# Design review: a nanobody against a Parasphingorhabdus response regulator

The starting design is a 120-residue nanobody (VHH) set against the helices and adjoining loops of a response regulator from Parasphingorhabdus sp., possibly one domain of that protein. All structures and effects described here come from computation, and none from experiment. Residues are numbered sequentially along each chain, without an antibody numbering scheme.

Target: MARILIADDDALIGEVVSHILKERGHEVVVADDGAEALEMILLDRPDIIILDNLMPGLKGIEVFTRLQNRTTTATIPVIMLTAQTGRNHMVEAYDAGVTDYMTKPFEPACLADRISDIVDRKCRKLQSSEEPV

Starting design: QVQLVETGGGLVQAGGSLRLSCAASGNIENLEIYGWFRQAPGKQRELVAAILSGGSTIYADSVKGRFTISRDNTKGSVYLQMNSLKPEDTAVYYCAALDVGYDGDDKDYWGRGTQVTVSS

Folding the sequences together gives this model.
């Protein structure tokens, strides 16, 4: 179970993604734009952030960059979920340090599985020394 | 541009059934997700059901097992079969669709709504 923030200005997609993740037992909050997302993240830090890139005001990559500049939020996994296609956009996001990049449209199970994989990797890293018994 | 028109609403007794239809017209080739939302007086609009282009469906817990969403891609039509209706299902029902612009410019479209009234 993870606390997930979704930032997307399209209400239909925000509610659909929220439902998919809640069915897997996650806690979900939705922000309608990048500025609201940043404010919510700083007030109550989520375990995972899902960002659309093209939003009014702050774009998703700009939100990500601001989070990277703060030690308290720089390690939160960020997934870009966006209609922007093309290898250049994906490479730029990964080069910037984004955890995963997914395009719309998407399969519900694929999205949910990607989140589960991130939660599992995060758990393993937090068990310090990297050598559990 | 895309236009969504809902039909099939009306008055029905509890336990009855209705079938809502949503006709999409215009540039509908990039509509990837369709959804039904509802809004009762004085309440926030809530998701009822959604269907993705791959056929995956989503239902609110309150309607699961009673409502079925389906689509006819050849006609650009989406349907909501509502069975075992309850008075708490009374609301204006809205059709919505997401146009996933592959240039990164998503847009959702909304119908004007159709009234469903379930009497006890």
């Amino acid at each position: 179970m993870a606390r997930i923030l979704i930032a997307d200005d399209d209400a239909l997609i925000g509610e659909v993604v929220s439902h998919i993740l809640k069915e897997r037992g996650h806690e979900v909050v939705v922000a309608d734009d990048g500025a609201e997302a940043l404010e919510m993240i700083l007030l109550d830090r989520p375990d995972i952030i899902i960002l659309d890139n093209l939003m009014p005001g702050l774009k998703g990559i700009e939100v990500f960059t601001r989070l990277q500049n703060r030690t308290t939020t720089a390690t939160i996994p960020v997934i870009m979920l966006t209609a922007q296609t093309g290898r250049n956009h994906m490479v730029e996001a990964y080069d910037a340090g984004v955890t995963d990049y997914m395009t719309k449209p998407f399969e519900p199970a694929c999205l949910a599985d990607r989140i589960s994989d991130i939660v599992d990797r995060k758990c393993r890293k937090l068990q310090s020394s990297e050598e559990p018994v | 541009q895309v236009q969504l028109v809902e039909t099939g609403g009306g008055l029905v007794q509890a336990g009855g059934s209705l079938r809502l239809s949503c006709a999409a017209s215009g540039n509908i080739e990039n509509l990837e997700i369709y959804g039904w939302f509802r809004q009762a007086p004085g309440k926030q609009r809530e998701l009822v059901a959604a269907i993705l282009s791959g056929g995956s469906t989503i239902y609110a817990d309150s309607v699961k097992g009673r409502f079925t969403i389906s689509r006819d891609n050849t006609k650009g039509s989406v349907y909501l079969q509502m069975n075992s209706l309850k008075p708490e299902d009374t609301a204006v029902y809205y059709c919505a669709a997401l146009d996933v612009g592959y240039d990164g410019d998503d847009k959702d479209y909304w119908g004007r709504g159709t009234q469903v009234t379930v009497s006890s």

Along the target's helix, binder Ile33 rests on Leu12, Phe37 on Leu12 and Glu15, and Ile58 on His19 and Ile20. The backbone of binder Tyr59 hydrogen-bonds to target His19, and binder Lys64 forms a salt bridge with target Glu23, which also lies near binder Asp61. Binder Glu32 meets target Pro105, while binder Leu52 and Ser56 meet target Pro108.

In CDR3, Leu98 lies against target Asp10 and Ile13, and Val100 against target Ala83 and Lys104. Binder Asp106 pairs with that lysine amid target Asp8, Asp10 and Asp52. Binder Asp108, also near Asp10, hydrogen-bonds to the backbone of target Ala11. Each candidate is built on and compared with the best design so far, called the template.

Candidate 1. The V100A, D103W, G104L, D106V variant is predicted to lose a great deal of affinity. No reliable pose emerges. These CDR3 substitutions shorten the side chain on target Ala83 and Lys104, add bulk near target Leu54 and remove the salt bridge from binder Asp106. Any of them could be responsible.

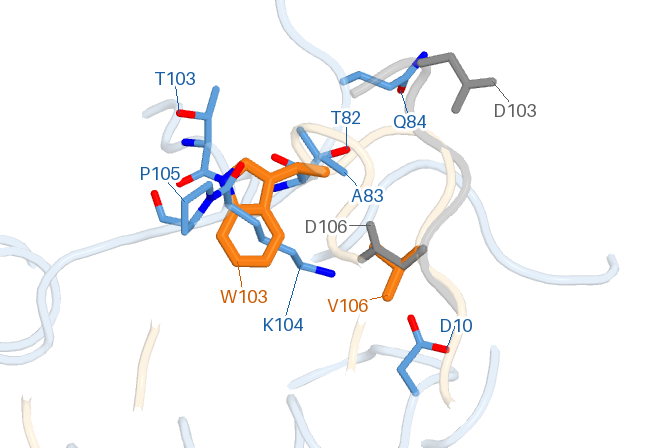
D106V and D103W overlaid on the template's pose near target Asp10, Ala83 and Lys104, with old side chains gray, new ones orange and target residues blue. Here and below, any dashes link polar atoms that lie close in one sampled model; the description keeps to bonds found in a majority of the models.

Candidate 2. If the binder is given V100F, it is expected to bind much worse. Binder Val100 fits against target Ala83 and Lys104, whereas the phenylalanine variant has no dependable placement. The space there is probably too small for an aromatic ring.

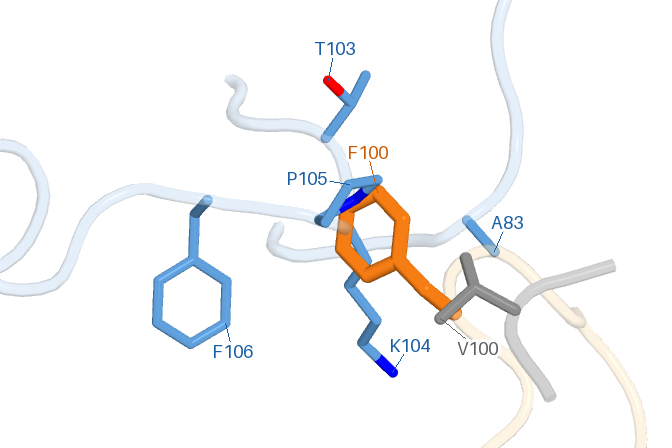
V100F overlaid on the template's pose, beside target Ala83, Lys104 and Pro105.

Candidate 3. Introduced into the template, Y102I produces no net change in predicted binding. Binder Tyr102, in CDR3, makes no lasting contact, and isoleucine only grazes target Ala83 and Thr85. The position seems to contribute little, and the template keeps tyrosine.

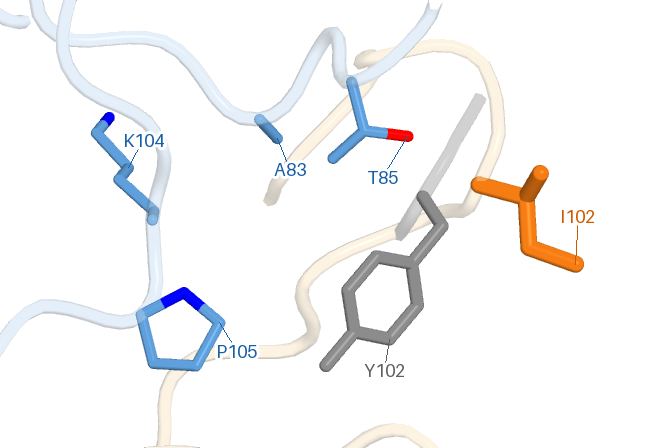
Y102I with target Ala83 and Thr85.

Candidate 4. The G54F, D108F variant is expected to bind less tightly than the template. Its pose is uncertain. One ring replaces a CDR2 glycine that skims target Glu107, and the other replaces the aspartate bonded to the backbone of target Ala11. Crowding or loss of that bond may outweigh any relief of repulsion from target Asp10.

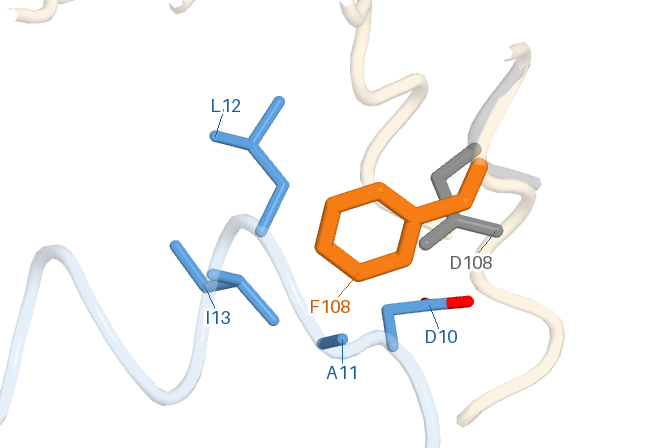
D108F overlaid on the template's pose, beside target Asp10, Ala11 and Leu12.

Candidate 5. For G104K, the computed result is a loss in affinity. Binder Gly104 brushes target Leu54, Ala83 and Gln84, and lysine brushes Leu54 and Ala83 without finding a charged partner. These faint contacts do not explain the loss. CDR3 may depend on glycine's backbone freedom here.

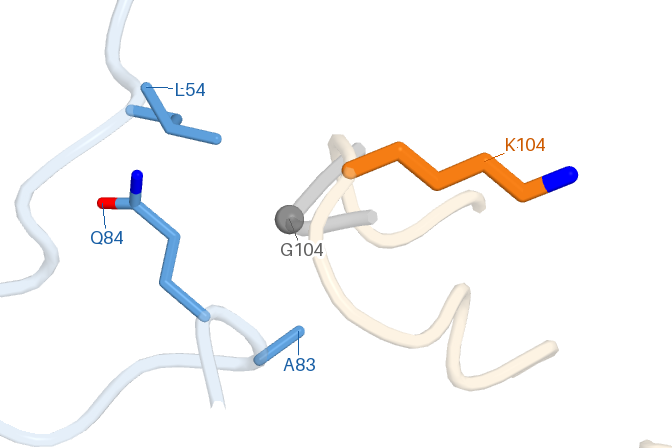
G104K with target Leu54, Ala83 and Gln84.

Candidate 6. The I33E, L52F, A97T, D106Y variant is predicted to lose affinity heavily. It cannot be placed with confidence. The set brings a charge to target Leu12, enlarges binder Ala97 beside that leucine, adds a ring by target Pro108 and gives up the salt bridge to target Lys104. The loss cannot be assigned to any one substitution.

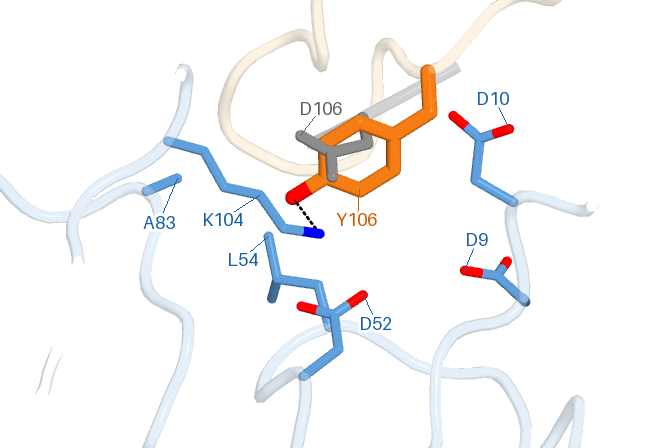
D106Y with target Asp10, Asp52 and Lys104.

Candidate 7. Given I33Y and D108N, the binder is predicted to bind far worse. No trustworthy pose is found. Tyrosine may be too large for the place Ile33 occupies on target Leu12. Asparagine removes a negative charge near target Asp10, but may also weaken the bond to the target's Ala11 backbone. The two effects cannot be separated.

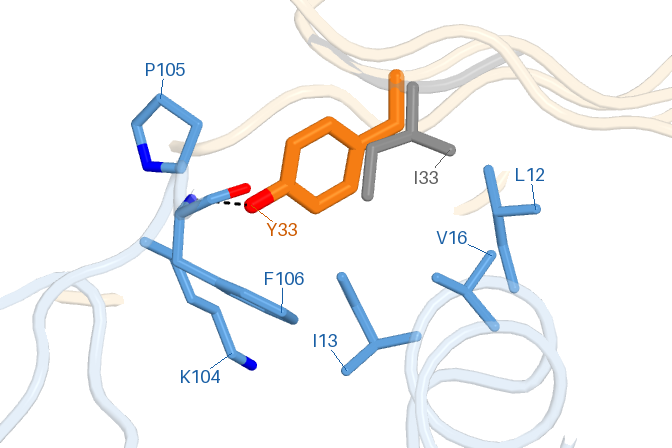
I33Y with target Leu12, Ile13 and Val16.

Candidate 8. Placed in the template, G35H produces a large loss in predicted binding. Binder Gly35, in CDR1, lies just within reach of target Leu12, and with histidine the complex has no settled arrangement. The absence of a side chain probably leaves room for the target's leucine.

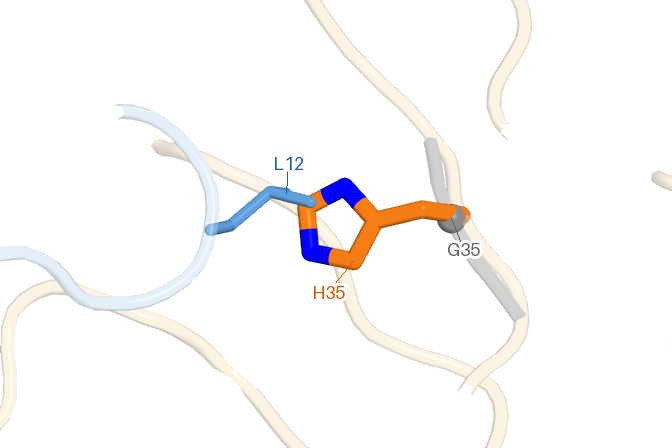
G35H overlaid on the template's pose, beside target Leu12.

Candidate 9. The G35V, L52V, L98I, D106P variant is expected to bind far less tightly than the template. Its placement is unreliable. It again fills the space by target Leu12, and it also shortens the contact with target Pro108, reshapes the side chain on target Ile13 and trades the salt bridge for a rigid proline. The result agrees with a need for binder Gly35 without isolating it.

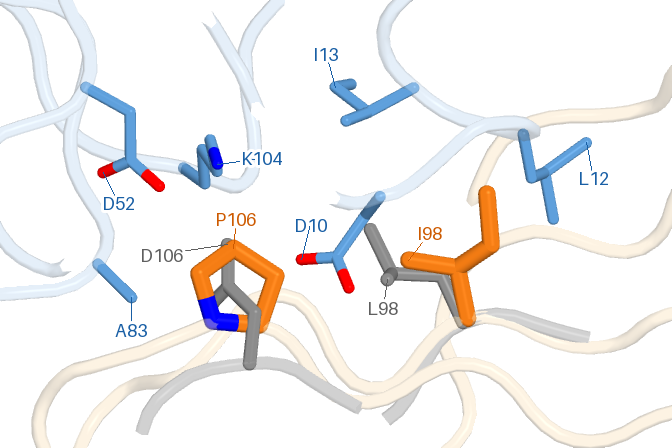
D106P and L98I overlaid on the template's pose, near target Asp10, Ile13 and Lys104.

Candidate 10. For G101T, the calculation shows essentially no change in predicted affinity. Binder Gly101 has only a glancing contact with target Ala83, and threonine has no persistent one. Like its neighbor at 102, this CDR3 position appears peripheral. The template is unchanged.

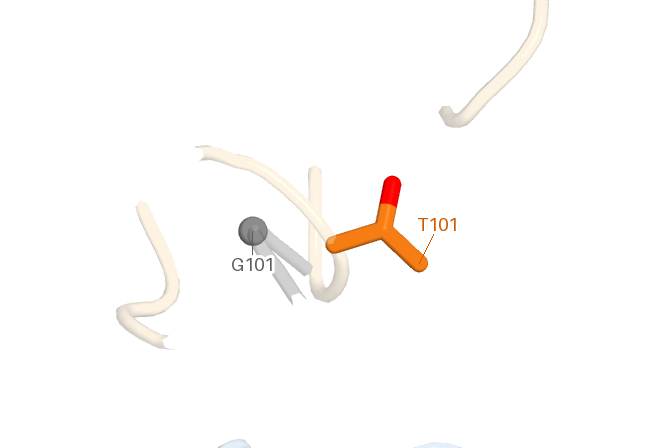
G101T, with no target residue close enough to be drawn.

Candidate 11. The G104Y variant is predicted to suffer a large loss of affinity. The light contacts of binder Gly104 with target Leu54, Ala83 and Gln84 give way to an uncertain pose. Lysine and tyrosine each fare worse here on their own, which suggests a limit of space or backbone shape.

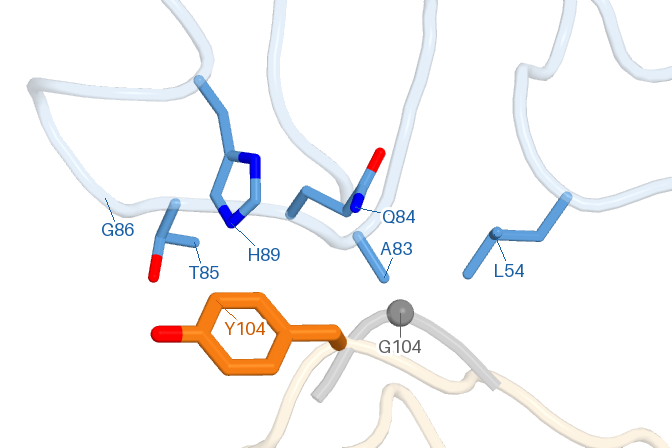
G104Y with target Leu54, Ala83 and Gln84.

Candidate 12. If the binder is given L52F alone, it is expected to bind much better. In CDR2, Leu52 reaches only target Pro108, while phenylalanine also lies against target Val16 and Phe106, apparently filling a hydrophobic hollow. Binder Val100, Asp105 and Asp106 gain contact with target Pro105, Leu54 and Ala83 respectively, although binder Ile33 leaves target Leu12. Candidate 6 also contained L52F, so its loss probably arose from the accompanying substitutions. This variant becomes the template.

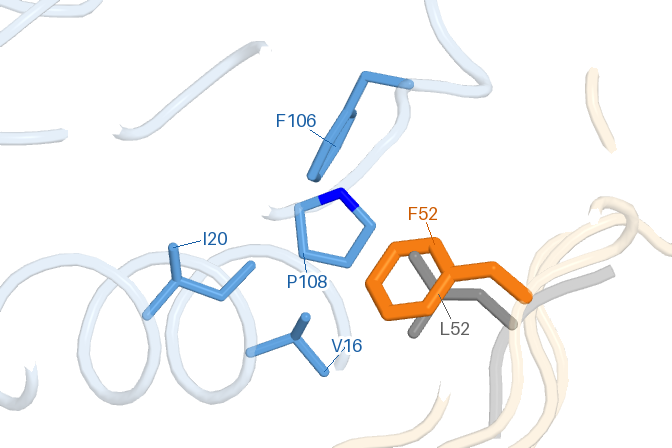
L52F with target Val16, Ile20, Phe106 and Pro108.

Candidate 13. Introduced into this template, D106Q produces a loss in predicted binding. Glutamine removes the repulsion from the target's aspartates and hydrogen-bonds to target Asp8, Asp10 and Lys104. However, the salt bridge goes, binder Leu98 loses its contact with target Asp10, and binder Asp105 comes off target Leu54. The new bonds apparently do not cover those costs in this setting, and Asp106 stays.

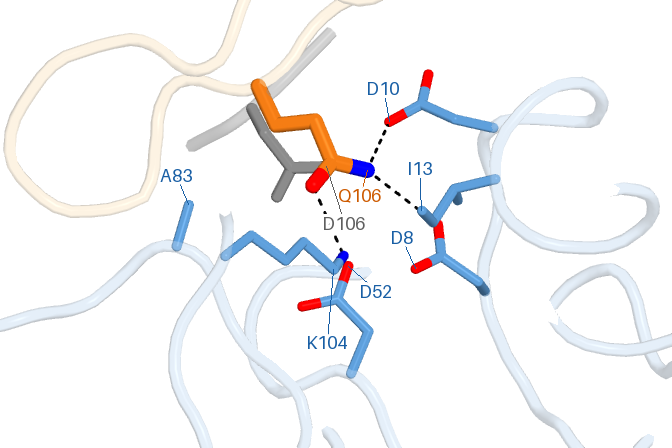
D106Q with target Asp8, Asp10, Asp52 and Lys104.

Candidate 14. The L98T, D108L variant is expected to bind more tightly than the template. Binder Thr98 keeps the leucine's contacts with target Asp10 and Ile13 and adds a hydrogen bond to Asp10. Binder Leu108 gives up the aspartate's hydrogen bonds to target residues 10 to 12, but packs along that stretch with no like charge facing Asp10. Binder Ile33 regains target Leu12, while contacts with target His19, Pro105 and Ala83 from binder Leu47, Val100 and Asp106 lapse. A better match to Asp10 plausibly explains the gain, though neither substitution is tested alone. Both are carried forward.

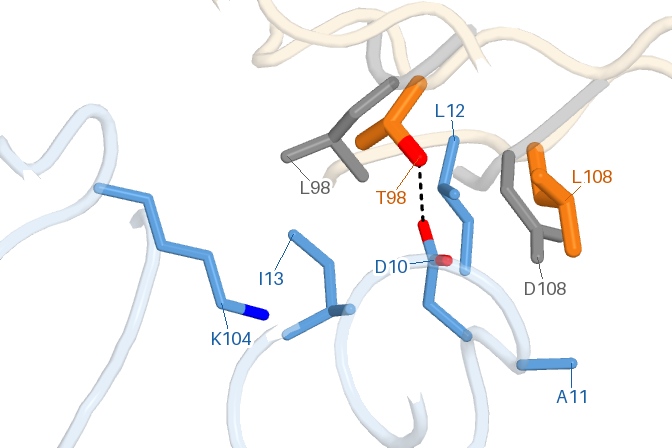
D108L and L98T with target Asp10, Ala11, Leu12 and Ile13.

Candidate 15. For A97L, the modelled result is a loss in affinity. Leucine, like the alanine it replaces at the base of CDR3, hardly reaches target Leu12. Binder Glu32 and Ile33 gain contacts with target Lys104 and Val16 respectively, so the contacts do not account for the decline. The added bulk may disturb the binder's own packing.

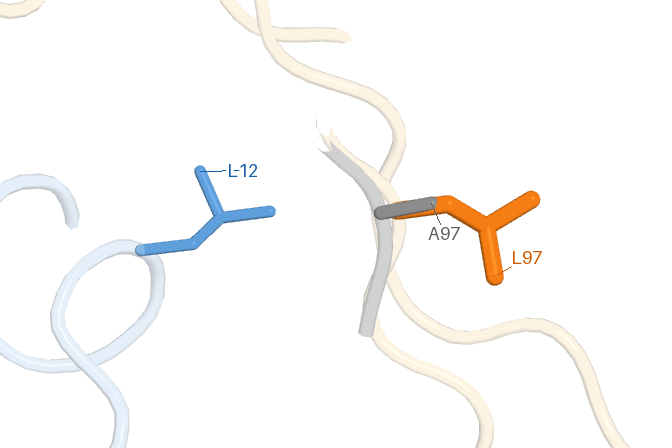
A97L with target Leu12.

Candidate 16. The I33L, D106I variant is predicted to lose affinity. Binder Leu33 extends the contact on target Leu12 to Ile13 and Val16. Binder Ile106 lies against target Asp10, Ala83 and Lys104 but cannot replace the salt bridge. Covering charged groups with a nonpolar side chain may cost more than the extra packing returns, though I33L could share the blame.

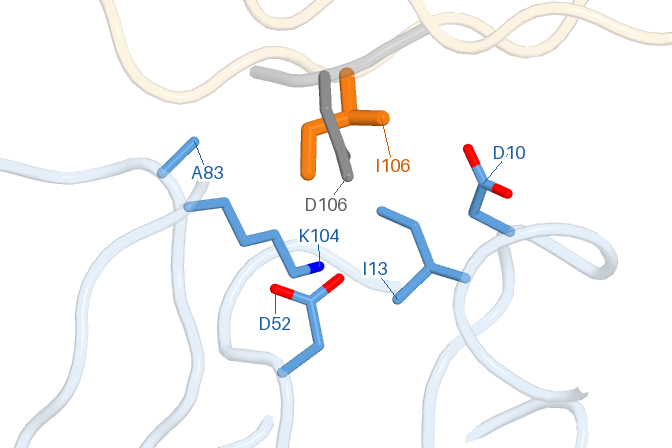
D106I with target Asp10, Ala83 and Lys104.

Candidate 17. Given I28V, E32I, D105K and D106Q, the binder is predicted to bind better. In CDR1, position 28 still has no stable contact, and Ile32 rests on target Pro105 as the glutamate did. Binder Lys105 touches target Leu54 more lightly than the aspartate did, and binder Val100 loses target Lys104. Binder Gln106 exchanges the salt bridge and nearby repulsion for hydrogen bonds to target Asp8, Asp9, Asp52 and Lys104. The set also makes the binder less negative, which may suit this acidic surface. Since D106Q alone fared worse in candidate 13, any benefit from it seems to depend on the surrounding residues. All four substitutions enter the template.

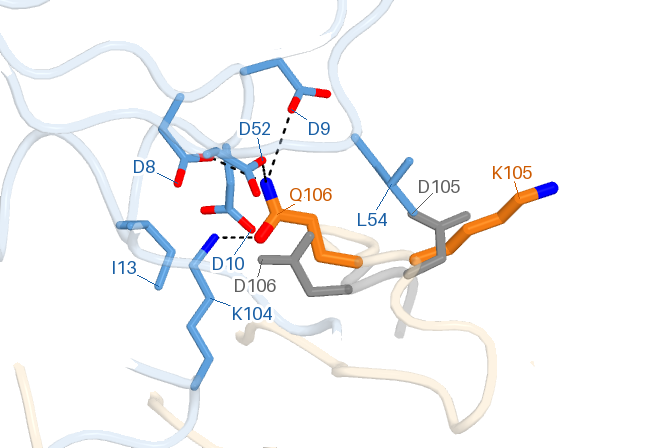
D106Q and D105K with target Asp8, Asp9, Asp52, Leu54 and Lys104.

Candidate 18. Introduced together, I32L, Y59H, V100I and Q106M produce a large loss in predicted binding. Binder Leu32 keeps the contact with target Pro105, but His59 lacks the backbone hydrogen bond to target His19, and Ile100 only skims target Ala83, Lys104 and Pro105. Binder Met106 lies against target Ala83 and Lys104 with none of the glutamine's hydrogen bonds. The lost polar contacts are a plausible cause, though no single substitution is isolated.

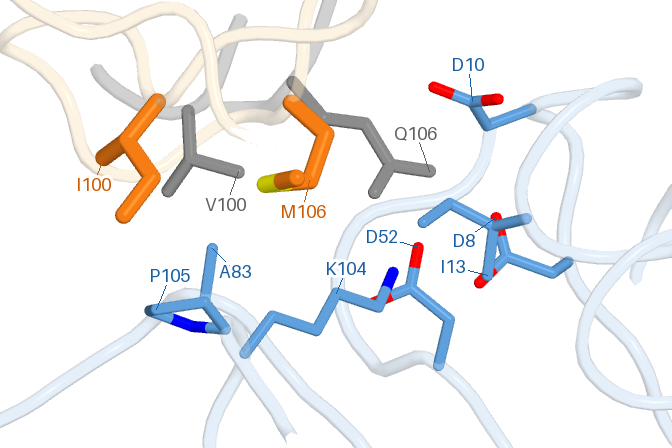
Q106M and V100I with target Asp8, Asp52, Ala83 and Lys104.

The best design overall is candidate 17, which carries I28V, E32I, L52F, L98T, D105K, D106Q and D108L. It is predicted to bind far better than the starting design, and its interface is modelled with confidence.

Final design: QVQLVETGGGLVQAGGSLRLSCAASGNVENLIIYGWFRQAPGKQRELVAAIFSGGSTIYADSVKGRFTISRDNTKGSVYLQMNSLKPEDTAVYYCAATDVGYDGKQKLYWGRGTQVTVSS

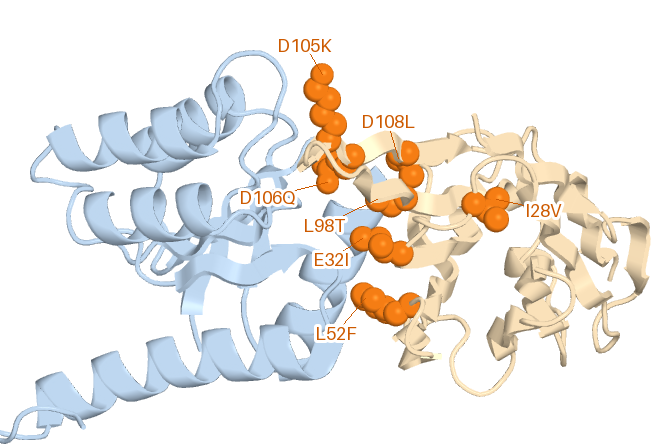
The final complex, with the target pale blue, the binder pale orange and side chains that differ from the start as orange spheres.

Against this target, the predictions most clearly favor an aromatic side chain at binder position 52, where phenylalanine spans target Val16, Phe106 and Pro108. Hydrophobic support along the target's helix comes from binder Ile33, Phe37, Leu47 and Ile58, with the Tyr59 backbone bond and the Lys64 salt bridge holding target His19 and Glu23. Binder Ile32 covers target Pro105, and Ser56 hydrogen-bonds to target Glu107.

At the target's acidic loops, the predictions favor a small hydrogen-bonding residue at binder position 98 together with an uncharged, aliphatic one at 108. Binder position 106 appears to need a polar group that engages target Lys104: aspartate serves in the earlier templates, and glutamine in the company of the final substitutions. Every candidate with a nonpolar or aromatic residue there fares worse, though always alongside other changes.

The predictions also favor keeping binder Gly35, Ala97, Val100 and Gly104, since larger side chains at these positions are computed to weaken binding. The single changes tried at binder positions 101 and 102 make little difference. Added bulk is best avoided unless, as at position 52, the target offers a hydrophobic surface with room to receive it.